The target was a TraK domain-containing protein from Enterobacteriaceae: RHWETAQAYEKLLIALNRAVLTDTIPDGYGEGKPLADGINVPGGFSATPQKAWSGDKLRVDSYELRNANTWGVALREQDFWKPGVRAVMFDSNAQTLMGGGRLTVTVIRENGEGTDGQR

The starting binder was a 70-residue minibinder: MRVVLHVRMMIEPEGVWFKIELVIYDNGEQEIRVEPMESPSRPDLEEIARRLRELTREEFAELAEELARR

The site combined a strand and a helix. The binder's first strand paired with the target's backbone from Arg86 to Ser92, near target Glu77, Gln78 and Trp81. The binder's helix lay against the target helix running from Glu10 to Thr22. All structures and outcomes here were computed, and none was measured.

## Round 1: E59Q, F60Y

Binder Glu59 formed a salt bridge with target Lys11, while its helix neighbor Phe60 rested against target Arg18 and Leu21. The double swap was predicted to preserve affinity, so the starting design remained the baseline. Gln59 gave up the salt bridge, but both new residues hydrogen-bonded with target Arg18, which may have compensated.

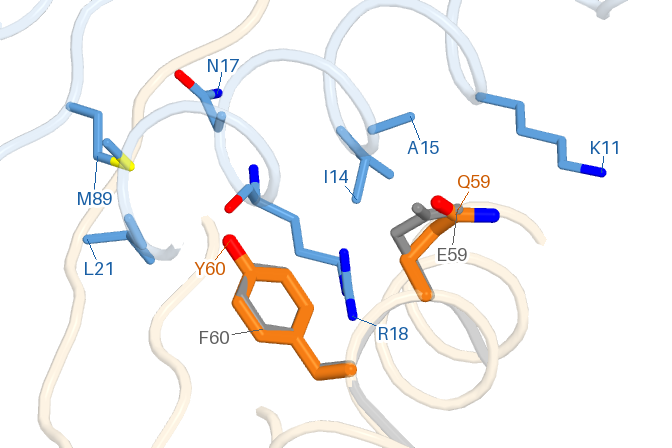
E59Q and F60Y near target Lys11, Arg18 and Leu21, with old side chains gray, new ones orange and target residues blue. Dashes in these pictures mark polar contacts in a single prediction; the text goes by what most predictions agree on, which may be fewer bonds.

## Round 2: R8W, M9F

On the pairing strand, binder Arg8 made a salt bridge to target Glu77 and hydrogen bonds to the backbone of target Leu75 and Ala94. Binder Met9 touched target Asn17 and Met89. Modelled binding moved neither up nor down, and the baseline stood. Phe9 kept methionine's partners, while Trp8 retained only the backbone pairing with target Phe90, suggesting that arginine's network was dispensable.

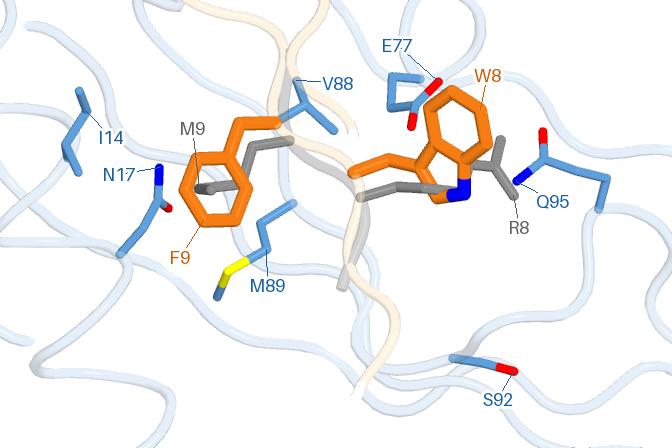
R8W and M9F near target Asn17, Glu77 and Met89.

## Round 3: I11L, E12W

Binder Ile11 sat against target Leu13, Ile14 and Ala87, and binder Glu12 held target Arg86 through backbone pairing and a salt bridge. Predicted affinity was similar to the baseline's, and neither swap was kept. Leu11 reached the same hydrophobic patch. Trp12 stayed paired and met target Trp81, perhaps offsetting the lost salt bridge.

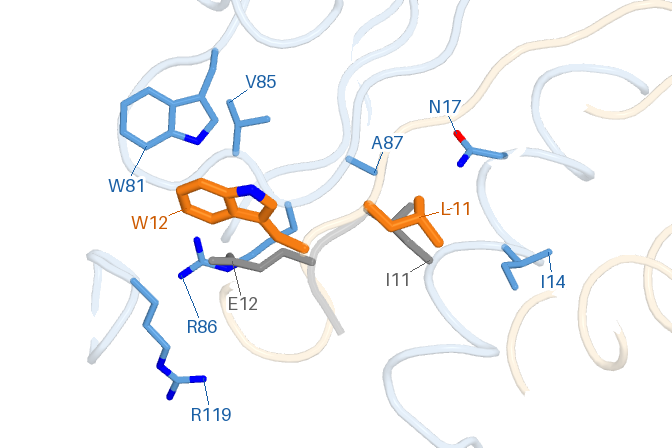
I11L and E12W near target Ile14, Trp81 and Arg86.

## Round 4: L52Y, T56V

In the binder's helix, Leu52 touched target Glu10 and Thr56 grazed target Ile14. These swaps seemed not to matter for predicted binding and were dropped. Tyr52 still met target Glu10. Val56 pressed against target Ile14, but binder Ile11 lost that contact, so packing was probably just redistributed.

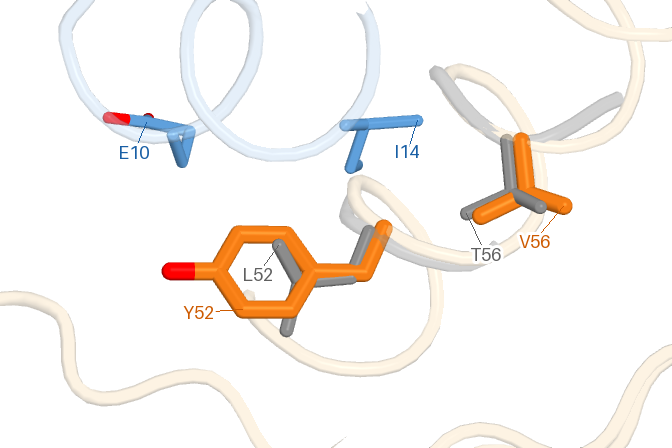
L52Y and T56V near target Glu10 and Ile14.

## Round 5: R8K

This swap kept the positive charge of binder Arg8, the partner of target Glu77. The variant performed on par with the baseline in the model and was set aside. Lys8 lost the salt bridge but still bonded to the backbone of target Phe90 and Ala94, again suggesting that the bridge added little.

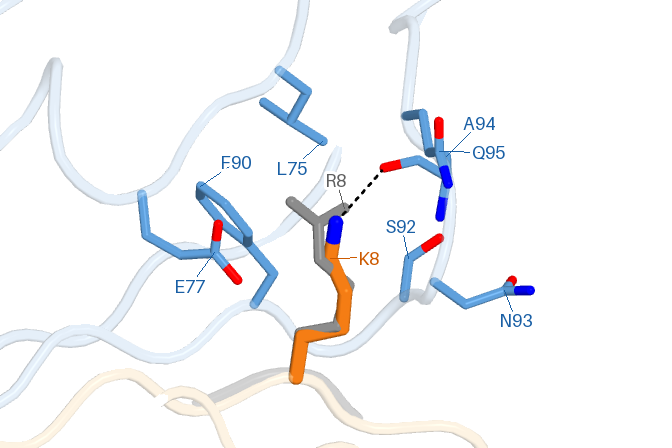
R8K near target Glu77, Phe90 and Ala94.

## Round 6: R8T, K19H, L63N

Binder Arg8 and Lys19, on adjacent strands, both formed salt bridges with target Glu77, and binder Leu63 touched target Thr22. According to the prediction, the variant bound no differently, leaving the baseline unchanged. Thr8 and His19 hydrogen-bonded to target Glu77, while Asn63 met target Arg18. Neutral polar partners apparently sufficed for that glutamate.

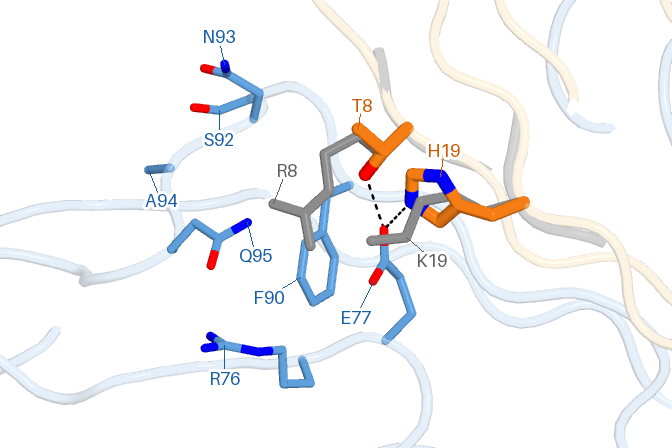
R8T and K19H near target Glu77, Phe90 and Asn93.

## Round 7: H6A, E12D

These swaps flanked the paired stretch, where binder His6 hydrogen-bonded to target Asn93 and binder Glu12 made its salt bridge with target Arg86. The pair was predicted to enhance affinity and became the baseline. Ala6 and Asp12 lost those side-chain bonds but kept their backbone pairing with target Ser92 and Arg86. Shorter side chains may have let the strand settle, though the contacts did not explain the gain or single out either swap.

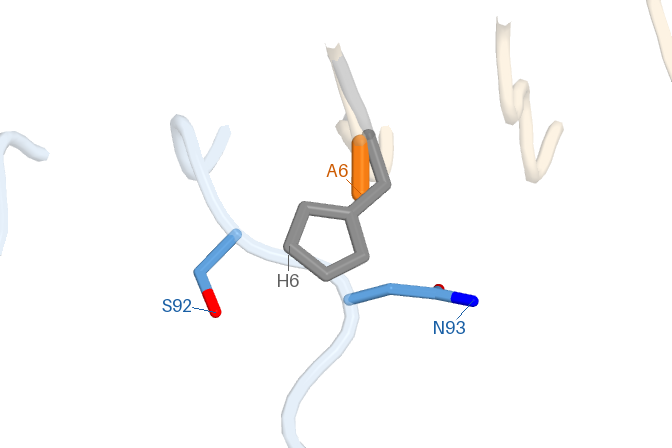
H6A near target Ser92 and Asn93.

## Round 8: V4K

Val4, early in the binder's first strand, had no lasting contact with the target. Per the model, binding moved upward, and V4K joined the baseline. Lys4 made no lasting contact either, so any explanation, such as an effect on the binder's fold or overall charge, was speculative.

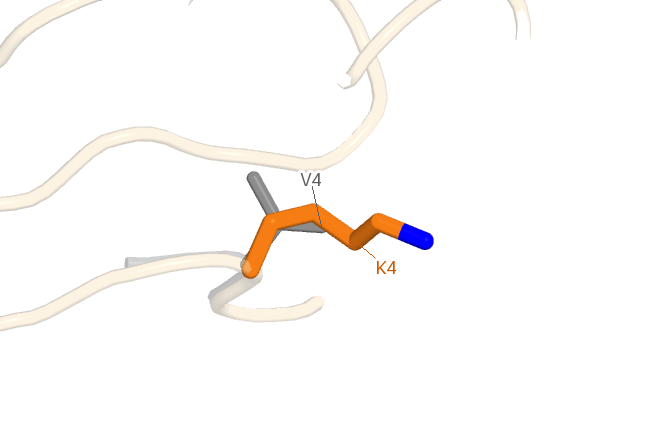
V4K, with no target residue near enough to show.

## Round 9: M1G, V7P, W17N

Binder Met1 had no stable target contact, Val7 touched target Leu21 and Asp91, and Trp17 lay against target Trp81 and Val85 through Ala87. Predicted affinity was lower than the baseline's, and the swaps were discarded. Pro7 still reached target Leu21, but binder Ala6 came unpaired from target Ser92, and Asn17 kept only target Trp81. Proline fits poorly in a strand and asparagine covers less surface than tryptophan, so either could have contributed.

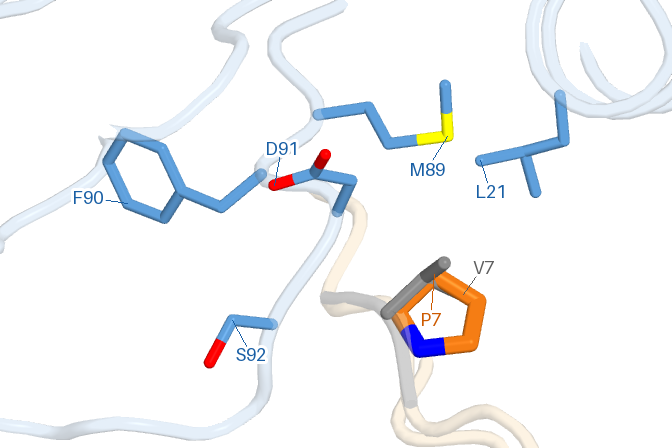
V7P near target Leu21, Met89 and Asp91.

## Round 10: V7P, E54R

Here the swap at binder Val7, which touched target Leu21 and Asp91, came with one at Glu54, a helix residue without steady target contact. The combination seemed to hurt predicted binding badly and was rejected. The binder shifted, losing its backbone pairing with target Phe90 and Ser92. Pro7 only brushed target Asn93 and Arg54 found no partner, making strand distortion by proline the likelier cause.

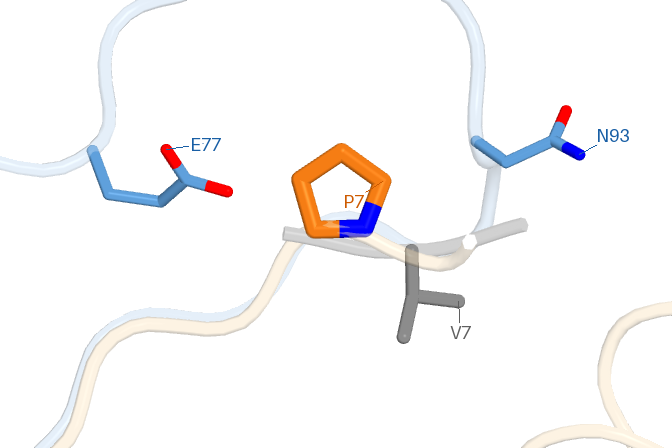
V7P near target Glu77 and Asn93, with the old binder overlaid on the new pose.

## Round 11: E54R, T56V

Binder Glu54 had no regular target partner, and Thr56 only skimmed target Ile14. In the model, this variant performed on par with the baseline, which stayed in place. Val56 again made fuller contact with target Ile14 without evident benefit, while Arg54 remained unengaged.

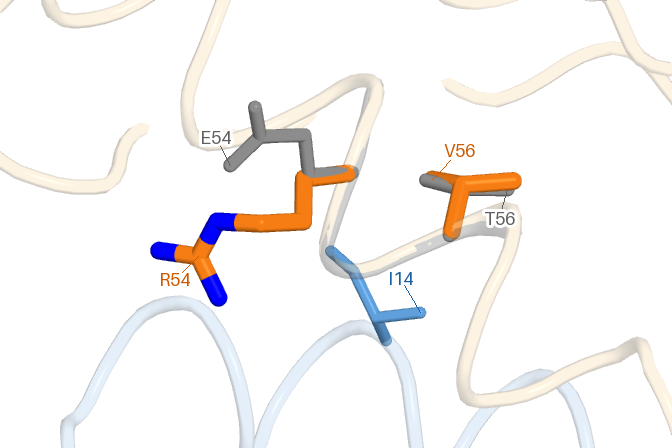
T56V and E54R, with target Ile14.

## Round 12: L52M, L55A

Binder Leu52 and Leu55 both leaned on target Glu10, with Leu55 also reaching target Lys11. According to the prediction, the variant bound worse than the baseline, so it was dropped. Met52 kept its contact, but Ala55 lost target Glu10, and binder Ile11 lost target Ala87. Thinner packing between the helices plausibly outweighed a new salt bridge from binder Glu58 to target Lys11, though neither swap was tested alone.

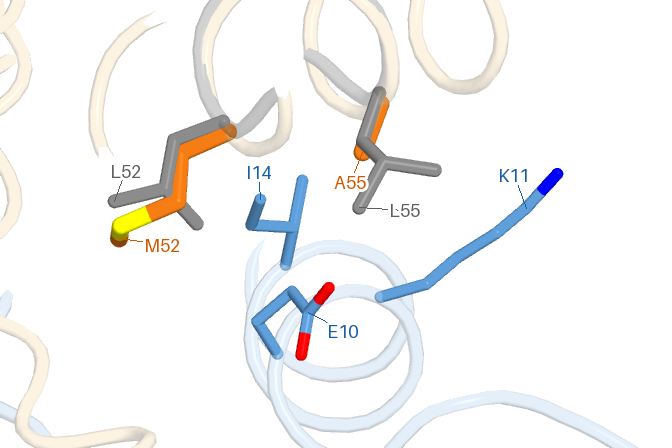
L55A and L52M near target Glu10, Lys11 and Ile14.

## Round 13: R8W, M10E, F60W

Binder Arg8 engaged target Glu77 and Phe90, and Phe60 touched target Arg18 and Leu21. Binder Met10 paired with target Val88 and nestled among target Glu77, Gln78 and Trp81. The variant was predicted to lower affinity sharply and was not kept. The binder moved, leaving Glu10 without stable contacts, Trp8 grazing target Arg86 and Trp60 against target Ile14. Since R8W had been tolerated earlier, placing an acid beside target Glu77 was a plausible cause, although F60W could also have contributed.

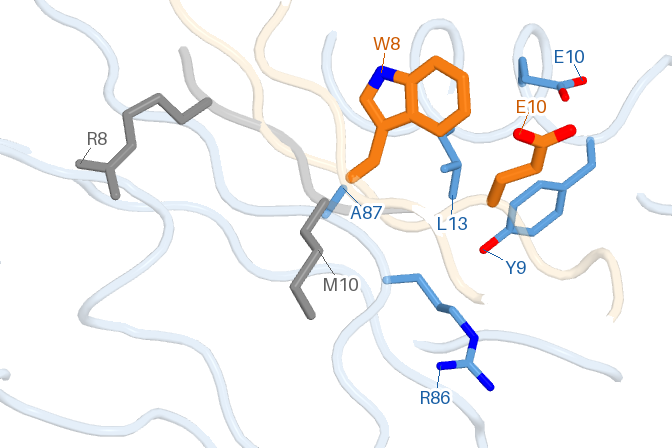
R8W and M10E with target Glu10, Leu13 and Arg86, the old binder overlaid on the new pose.

## Round 14: E59W

Binder Glu59 lay against target Ile14 and Ala15 and, in this baseline, formed a salt bridge with target Arg18. Modelled binding moved steeply downward, and the glutamate stayed. Trp59 kept those neighbors and added target Lys11, but lost the bridge. Because glutamine had been tolerated in Round 1, a bulky ring in this polar setting seemed a likelier problem than lost charge alone.

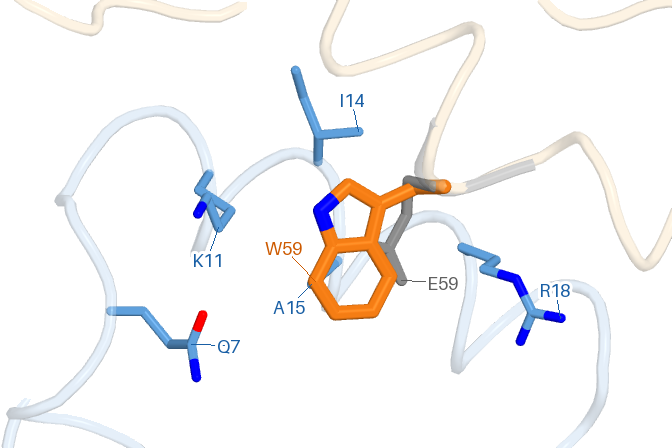
E59W near target Lys11, Ile14, Ala15 and Arg18.

## Round 15: E54R

This round reversed only the charge of binder Glu54, which had no steady target contact. Predicted affinity was similar, and the baseline was retained. Arg54 found no partner, and its neutrality strengthened the case against proline in Round 10.

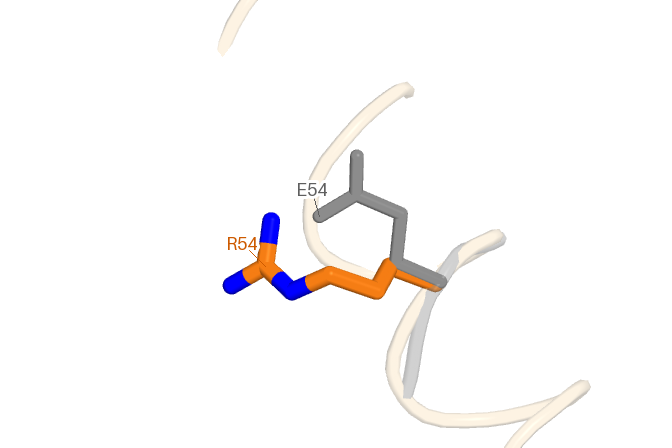
E54R, with no target residue close enough to appear.

## Round 16: E21L

Glu21, on the binder's second strand, lightly brushed target Gln95. The swap seemed to hurt predicted binding and was discarded. Leu21 in the binder made no lasting target contact, and binder Glu59 and Phe60 shifted their packing on the target helix. These small changes did not clearly explain the loss.

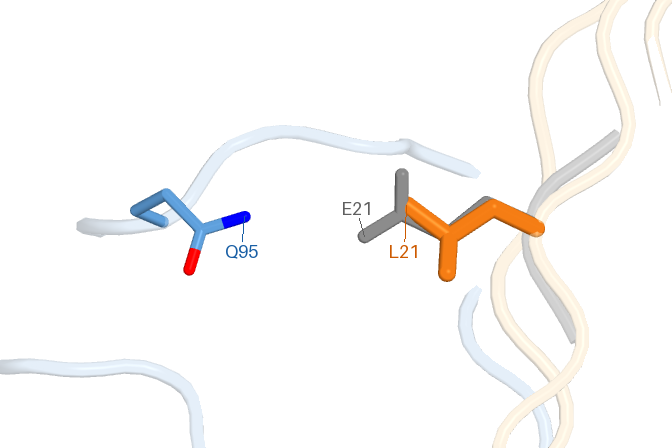
E21L near target Gln95.

## Round 17: M1G, P13A, M37L

Binder Met1 had no stable target contact, Pro13 ended the first strand against target Glu10, and Met37 touched target Gln78 from a loop. In the model, the variant outperformed the baseline and replaced it. Ala13 and Leu37 kept the same partners and Gly1 had none, while binder Leu55 gained target Gln7 and binder Phe60 gained target Ile14. Removing proline may have relaxed the strand's end, but the three effects could not be separated.

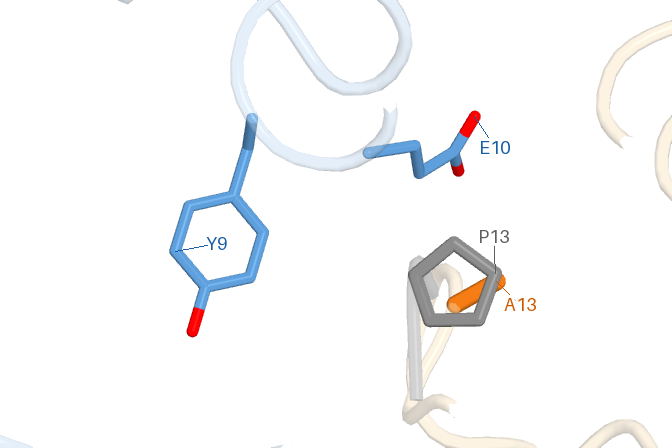
P13A near target Tyr9 and Glu10.

## What the predictions favored

The best design carried M1G, V4K, H6A, E12D, P13A and M37L. It was predicted to bind far better than the start, with a confidently modelled interface in which binder Asp12 also formed a salt bridge with target Arg86.

Final sequence: GRVKLAVRMMIDAEGVWFKIELVIYDNGEQEIRVEPLESPSRPDLEEIARRLRELTREEFAELAEELARR

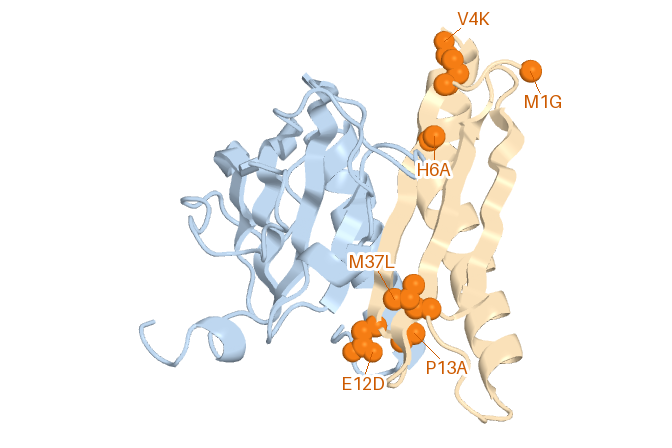
The final complex, with the target pale blue, the binder pale orange and side chains that differ from the start shown as orange spheres.

Above all, the predictions favored a regular strand, with binder positions 6, 8, 10 and 12 pairing with target Ser92, Phe90, Val88 and Arg86. Short side chains suited 6 and 12 when introduced together, and position 8 accepted varied chemistry. Hydrophobic residues at binder positions 7, 9, 10 and 11 supplied packing, with Trp17 against target Trp81 and Arg86.

Along the binder's helix, the favored arrangement was a leucine-sized residue at 55, glutamate or glutamine at 59 between target Lys11 and Arg18, and phenylalanine or tyrosine at 60 beside target Leu21. Lysine at binder position 4 and glutamate at 21 were also preferred, for unclear reasons.

The clearest things to avoid in the binder were tryptophan at 59, proline at 7 and leucine at 21. An acid at 10, tryptophan at 60, and smaller residues at 17 or 55 were also suspect, though each appeared only alongside other swaps.